A surface that mixes charged side chains, hydrophobic patches and exposed backbone poses a chemical problem: a binder must cover the greasy parts while finding partners for the polar groups it takes away from water. Such a site was presented by a MerR regulatory protein from Actinomycetes, here possibly a single domain, and the binder was a 113-residue nanobody. All structures and effects on binding came from computational prediction, and none was measured.

Target sequence: MGEGTGEVGGRTMQIGEVAERVGLSLRSIRHYDDVGLVPPSARSEGGFRLYTEDDVERLRRVKHIVPLGFSLEETSRMLELLESGAVGDDPAVLDGFLERARRGRETLARKLAQADELLAELEGLAH

Starting nanobody: EVQLVESGGGVVQPGGSLRLSCVASRIDFEDYDLAWYRQTPGNQRDWLATIGYDGGTSYADSVKGRFTVSRDNAKNTVYLQMNSLRPEDTALYYCRDGDYNYWGQGTLVTVSS

Predicted structure:
């Protein structure tokens, strides 16, 4: 989709390509811009959002973090921690994020088990 | 895939007005940013106006105050109201989707004295 020019070096993409690559909806990606979590690196003259490969990687991380139950502020803090390499500047903060992530994983595991129970019931009816 | 179809072009006198329409199909229209461009022979397409999914608008300096972009989500349509038309506004006018970069076929506006 066009090469990036101006204030960003390297390739940029419009939001549709980003959505396909990350597996997020257009609404989710725009929401993350609107709340300041992952803004596009640039905008075209017409105001269309332009994303870089780094932006795509940030969106991938958001896609993994948010379903675990992190707030937008917590997600932003975690992204900064991961990108800066400043892990452990405050071990209590990192431990808190780990505990929240583990709990989020447990919640997802329960939801998966509930879905499996429904599928088993429905598959039984198809016999 | 997205299909965009422009209409409403025609011949008008200088100082006149015209309203262009762009009907979008095969999209969740209310989620899309849409824009108007125009092109004269031998030149690149020039951006004119954008309307975001949220209704926010922006305009090129050359048309600010004369052109108004709007949308009707119930009709899957974006409009360009063009007032105080000038001979230099003569061009092929295109609708563009800003998310997947699809273009319409264009509609011709001729402003002649």
């Amino acid at each position: 989709m066009g090469e990036g020019t101006g204030e960003v070096g390297g390739r940029t993409m419009q939001i549709g390509e980003v959505a396909e690559r990350v597996g997020l909806s257009l609404r989710s990606i725009r929401h993350y811009d609107d709340v300041g979590l992952v803004p596009p690196s640039a905008r075209s003259e017409g105001g269309f959002r332009l994303y870089t490969e780094d932006d795509v990687e940030r969106l991938r991380r958001v896609k993994h973090i948010v379903p675990l139950g992190f707030s937008l502020e917590e997600t932003s803090r975690m992204l900064e921690l991961l990108e800066s390499g400043a892990v452990g500047d405050d071990p209590a903060v990192l431990d808190g994020f780990l505990e929240r992530a583990r709990r989020g994983r447990e919640t997802l595991a329960r939801k998966l088990a509930q879905a499996d129970e429904l599928l088993a019931e429905l598959e039984g009816l198809a016999h | 895939e997205v299909q965009l179809v422009e209409s409403g072009g025609g011949v008008v006198q200088p100082g006149g007005s015209l309203r262009l329409s762009c009907v979008a199909s095969r999209i969740d229209f209310e989620d899309y940013d849409l824009a108007w461009y125009r092109q004269t022979p031998g030149n690149q397409r020039d951006w004119l106006a954008t309307i975001g999914y949220d209704g926010g608008t922006s305009y090129a300096d050359s048309v600010k105050g004369r052109f108004t972009v709007s949308r009707d989500n119930a009709k899957n349509t974006v409009y360009l109201q063009m007032n105080s038309l000038r001979p230099e506004d003569t061009a092929l006018y295109y609708c563009r989707d800003g998310d997947y970069n699809y273009w319409g076929q264009g509609t011709l506006v001729t402003v002649s004295s």

Residues are numbered sequentially along each chain, without an antibody numbering scheme. At the outset, the nanobody's CDR1 loop reached the target's Leu26, Arg27, Arg30, Phe48 and Arg49, while CDR3 lay across Ile15, Gly16, Leu26, Arg30 and Phe48. CDR2 and the framework also contributed. Each round made one or two swaps in the current lead, the best design up to that point.

## Round 1: D99Y

The nanobody's Asp99, in CDR3, touched the target's Ile15 and Leu26, formed a backbone hydrogen bond with Gly16 and made a salt bridge with Arg30. Introduced into the starting design, D99Y produced no net change in predicted binding, and was not kept. The tyrosine added packing against Gly16 but gave up the salt bridge, and a few CDR1 and CDR2 contacts disappeared. Extra buried surface may have offset the lost polar interactions.

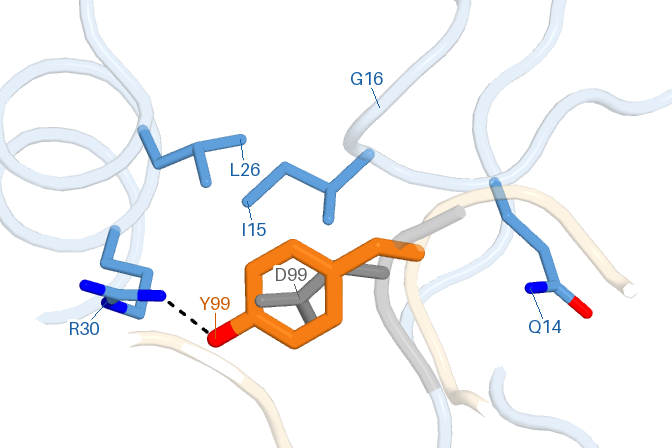
D99Y, with the old side chain gray, the new one orange, and target residues including Ile15, Gly16, Leu26 and Arg30 blue. Here and below, any dashes link polar atoms that lie close in one sampled model; a bond that most other predictions lack is treated as absent in the text.

## Round 2: G98D+D99Y

The same tyrosine was paired with a swap at CDR3's Gly98, which only grazed the target's Gln14 and Phe48. Variant G98D+D99Y showed a gain in predicted affinity and became the current lead.

Asp98 took over the salt bridge with the target's Arg30, lay against Ile15 and Phe48, and made backbone hydrogen bonds with Gln14, Ile15 and Gly16. Tyr99 now hydrogen-bonded to the target's Glu20, although CDR1 lost its salt bridges from Asp31 and Asp33. Since D99Y alone was neutral, the gain depended on Asp98, which probably anchored the loop.

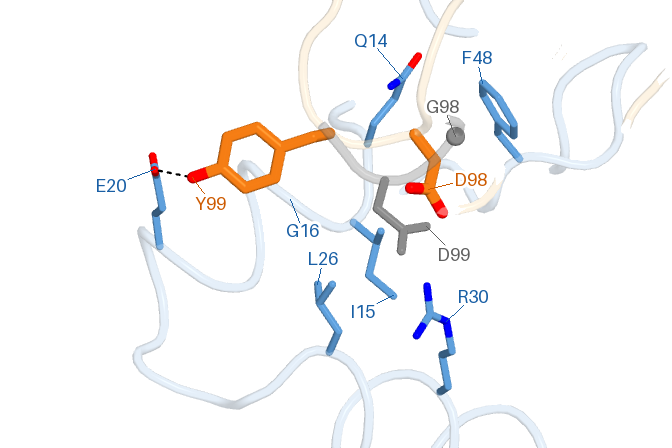
G98D+D99Y beside the target's Gln14, Ile15, Gly16, Glu20, Arg30 and Phe48.

## Round 3: D98A+Y99D

These swaps removed the carboxylate facing the target's Arg30 and the ring facing Glu20, returning the acid to position 99. As a result of D98A+Y99D, predicted affinity fell sharply, and the pair was dropped. No reliable bound arrangement emerged, and this round alone could not divide the blame.

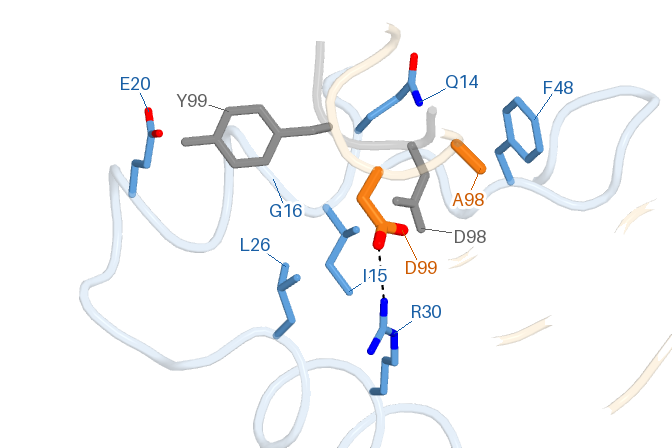
D98A+Y99D with the target's Ile15, Gly16, Glu20, Arg30 and Phe48.

## Round 4: D33Y

The nanobody's Asp33, in CDR1, rested against the target's Phe48. Placing a ring there through D33Y greatly worsened modelled binding, and the lead stood. The complex could not be modelled with confidence. Two aromatic rings can pack well, but this position probably lacked the room.

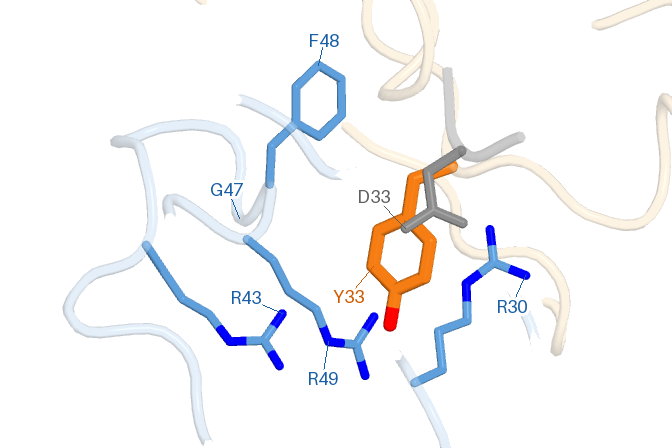
D33Y near the target's Arg30, Phe48 and Arg49.

## Round 5: D31E+D98W

CDR1's Asp31 hydrogen-bonded through its backbone to the target's Arg30, while Asp98 sat among Ile15, Arg30 and Phe48. D31E+D98W rendered the nanobody far less sticky in the prediction, and was set aside. No dependable placement was found. Crowding by tryptophan was a plausible cause, though neither swap was tested alone.

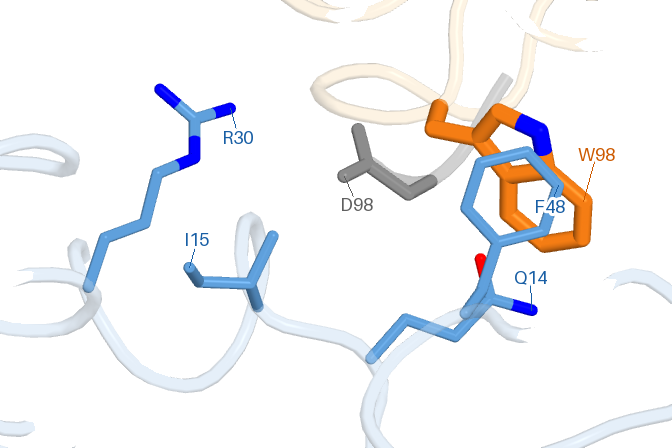
D98W among the target's Gln14, Ile15, Arg30 and Phe48.

## Round 6: Y53F

The nanobody's Tyr53, in CDR2, lay against the target's Arg30. With its hydroxyl removed by Y53F, computed binding stayed put, and the lead kept its tyrosine. Phenylalanine made the same contact, suggesting that the hydroxyl was dispensable. Either ring offers a flat face for an arginine to lie on.

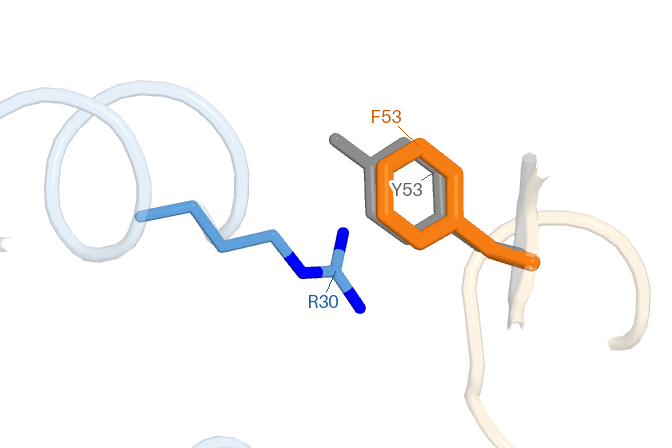
Y53F next to the target's Arg30.

## Round 7: N101Y

Asn101, in CDR3, made only glancing contact with the target's Gln14. Introduced into the current lead, N101Y produced a loss in predicted binding and went no further. The tyrosine did settle against Gln14, so the contacts did not explain the loss.

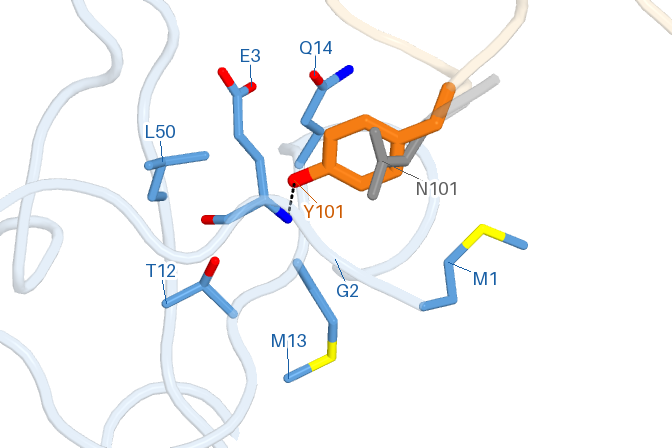
N101Y near the target's Thr12, Met13, Gln14 and Leu50.

## Round 8: D98A

This swap trimmed the nanobody's Asp98, partner of the target's Ile15 and Arg30, to a methyl side chain. Variant D98A showed a loss in computed affinity and was discarded. Alanine still touched the target's Phe48 and kept backbone hydrogen bonds with Gln14 and Gly16, but lost the salt bridge and its hold on Ile15. Those interactions probably accounted for aspartate's advantage.

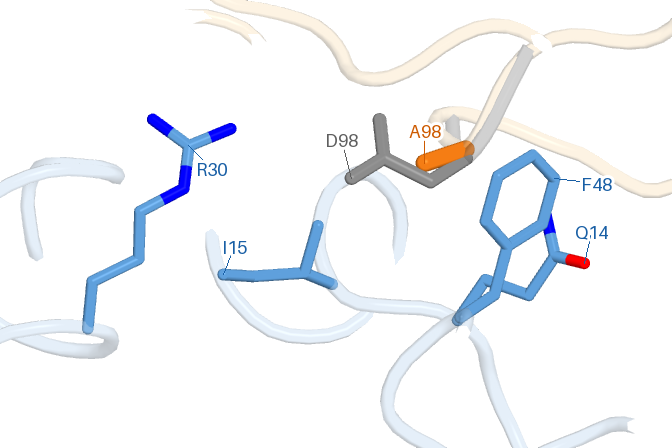
D98A with the target's Gln14, Ile15, Arg30 and Phe48.

## Round 9: Y53D

Here the CDR2 ring lying against the target's Arg30 was exchanged for an acid. As a result of Y53D, predicted affinity dropped steeply, and the lead was unchanged. The nanobody no longer had a well-defined position on the target. Given that phenylalanine was tolerated, this spot appeared to need a broad packing surface, for which an opposite charge was no substitute.

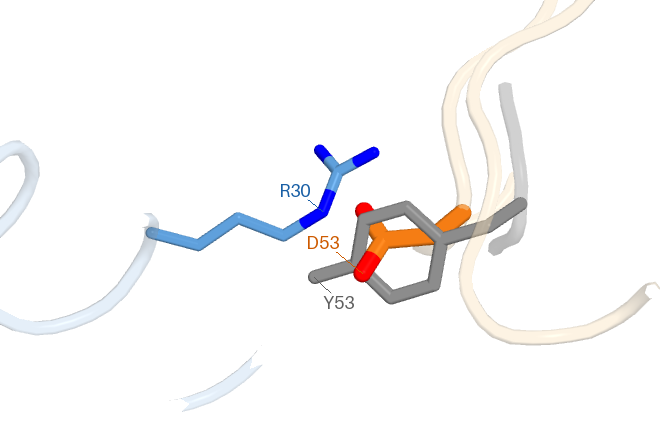
Y53D beside the target's Arg30.

## Round 10: D33E

D33E lengthened the CDR1 acid touching the target's Phe48 by one methylene. It worsened modelled binding and was not adopted. Glutamate still reached Phe48, but the nanobody's Asp98 lost its backbone hydrogen bond with the target's Gly16. Together with the larger penalty for tyrosine, this suggested a tight space where extra bulk disturbed CDR3.

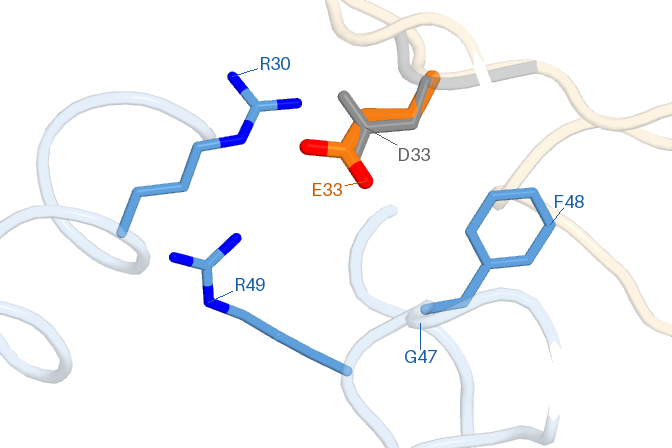
D33E near the target's Arg30, Phe48 and Arg49.

## Round 11: D98E

The same lengthening was applied to the nanobody's Asp98, which engaged the target's Gln14, Ile15, Gly16, Arg30 and Phe48. D98E left the nanobody less sticky by prediction, so aspartate stayed. Glutamate reproduced every contact, leaving no visible cause. A longer, more flexible chain may have cost more to hold in place.

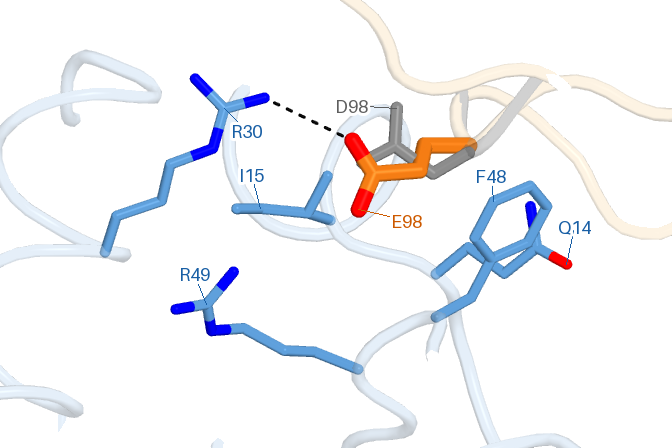
D98E among the target's Gln14, Ile15, Arg30 and Phe48.

## Round 12: D97N+Y99L

In CDR3, Asp97 made a backbone hydrogen bond to the target's Gln14, and Tyr99 contacted Gly16 and Glu20. With D97N+Y99L, computed binding went down, and neither swap was retained. Asn97 preserved its bond. Leu99 touched the target's Gly16 and Leu26 and made backbone bonds with Gly16 and Glu17, but left Glu20, while the neighbouring Asp98 lost contacts. The loop may have shifted unfavourably, though either swap could have contributed.

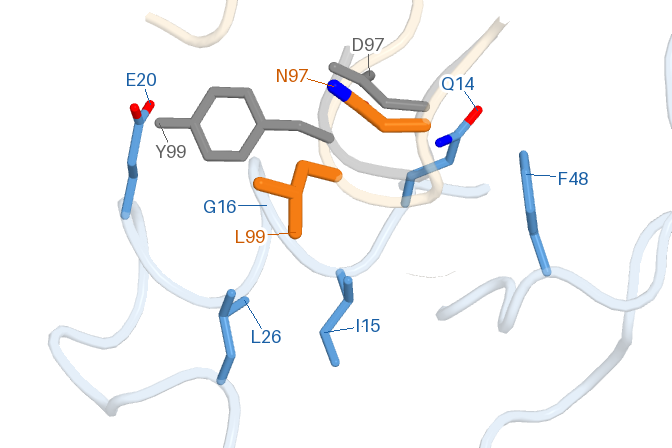
D97N+Y99L with the target's Gln14, Gly16, Glu20 and Leu26.

## Round 13: Y99D

This time the nanobody's Tyr99, hydrogen-bonded to the target's Glu20, was replaced on its own. Introduced into the current lead, Y99D produced a large loss in predicted binding and was rejected. No trustworthy complex was obtained.

Aspartate had served here in the starting design, beside Gly98. Perhaps glycine had let it reach the target's Arg30, whereas aspartate at 98, or alanine as in round 3, left it facing the like-charged Glu17 and Glu20.

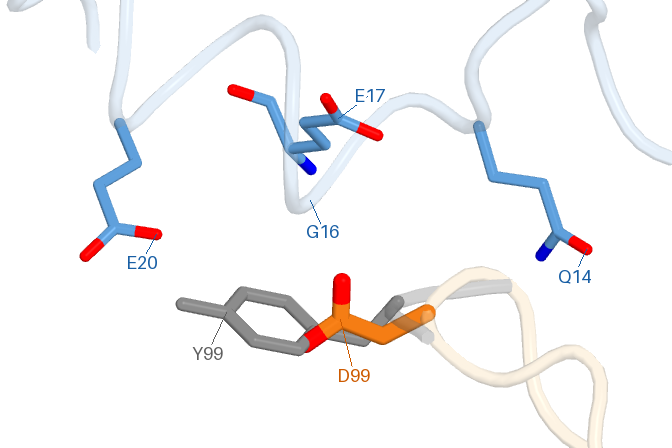
Y99D near the target's Gly16, Glu17 and Glu20.

## Round 14: D98Y+Y100L

These CDR3 swaps replaced Asp98, salt-bridged to the target's Arg30, and Tyr100, whose backbone bonded to Gln14. Variant D98Y+Y100L suffered a severe loss in predicted affinity and was abandoned. Its placement was too uncertain to interpret. The result echoed round 5 in hinting that rings did not fit at 98, but both tests included another swap.

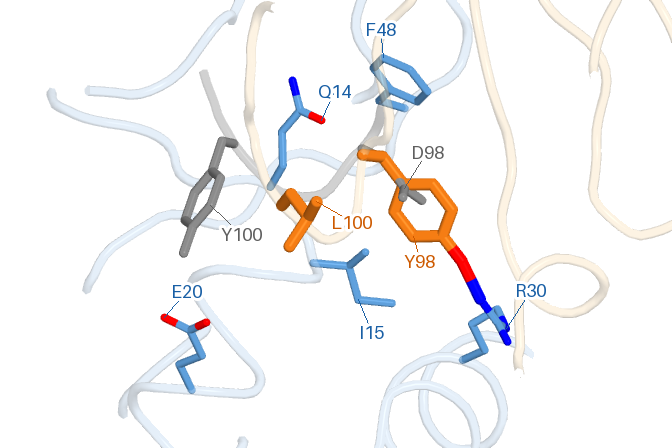
D98Y+Y100L with the target's Gln14, Ile15, Glu20, Arg30 and Phe48.

## Round 15: D31N+Y99L

The nanobody's Asp31 bonded through its backbone to the target's Arg30, and Tyr99 reached Glu20. As a result of D31N+Y99L, modelled affinity decreased, and the lead remained. Asn31 kept the backbone bond, while Leu99 repeated its round 12 contacts, and Asp98 again lost packing with the target's Ile15 and its bond to Gly16. The recurrence pointed to leucine as the likely cause, without isolating it.

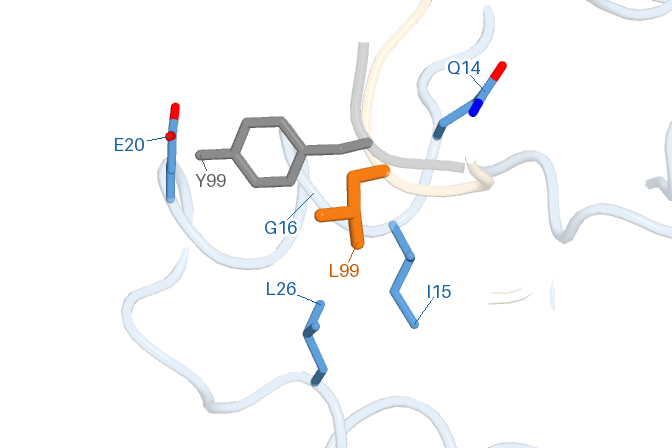
Y99L beside the target's Ile15, Gly16, Glu20 and Leu26.

## Round 16: G52T+D97F

Gly52, in CDR2, had no persistent contact with the target, and CDR3's Asp97 had only its backbone bond to the target's Gln14. G52T+D97F improved modelled binding, and both swaps entered the current lead.

Neither new side chain gained a contact. The nanobody's Tyr99 acquired a backbone bond with the target's Gly16, while Asp98 switched to a side-chain bond with Gln14 and lost its backbone bond to Ile15 and its Arg30 salt bridge. That bridge was evidently not essential in this setting. The benefit may have come from altered loop shape and could not be assigned to either swap.

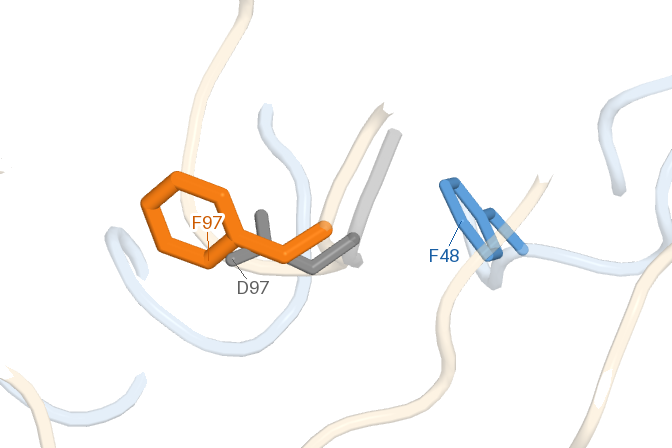
D97F near the target's Phe48.

## Round 17: F97V

The nanobody's Phe97 likewise engaged the target only through a backbone bond to Gln14. F97V made the nanobody stickier in the prediction and was carried forward. Valine kept that bond, and Asp98 lost its backbone bond with the target's Gly16, so the contacts did not account for the gain. A compact, beta-branched side chain may have supported the loop better.

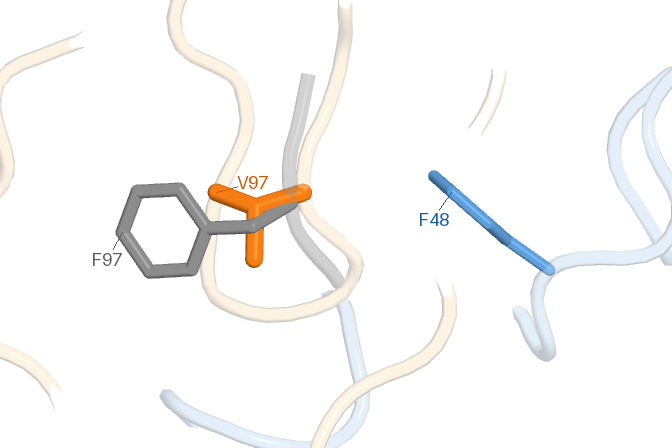
F97V near the target's Phe48.

## What the target wanted

The round 17 design was the best overall, carrying G52T, D97V, G98D and D99Y. Its predicted binding was far better than that of the starting nanobody, although its interface was modelled with only moderate confidence.

Final nanobody: EVQLVESGGGVVQPGGSLRLSCVASRIDFEDYDLAWYRQTPGNQRDWLATITYDGGTSYADSVKGRFTVSRDNAKNTVYLQMNSLRPEDTALYYCRVDYYNYWGQGTLVTVSS

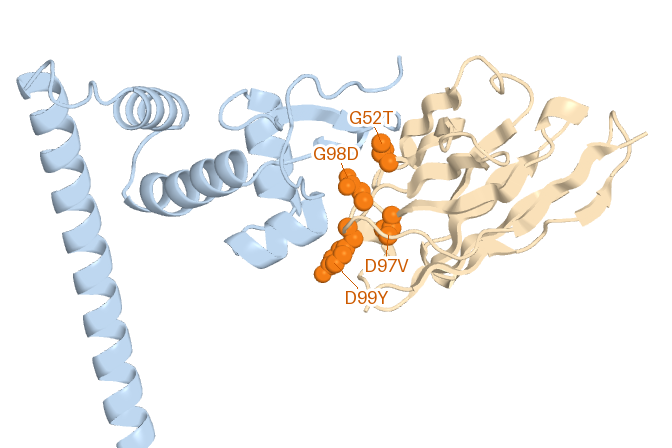
The final complex, with the target pale blue, the nanobody pale orange, and side chains that differ from the start as orange spheres.

The predictions favored a CDR3 fitted closely to the target's stretch from Gln14 to Glu20. They preferred a short acid at nanobody position 98, against the target's Gln14, Ile15 and Phe48, and a tyrosine at 99, reaching Glu20 while its backbone bonded to Gly16 and Glu17. At 97, where the contact ran through the backbone, valine did best, in a design that also carried Thr52.

Elsewhere the predictions favored an aromatic ring at nanobody position 53 against the target's Arg30, and the short Asp33 beside Phe48. The nanobody's Ala35 and Arg96 also covered Phe48, Tyr32 met Leu26, and Trp47 lay against Glu45 and Gly46, though none of these four was varied.

The predictions disfavored larger side chains at nanobody position 33, alanine or glutamate at 98, tyrosine at 101, and aspartate at 53 or, once Gly98 was replaced, at 99. Rings at 98 and leucine at 99 also fared badly, but were seen only alongside other swaps.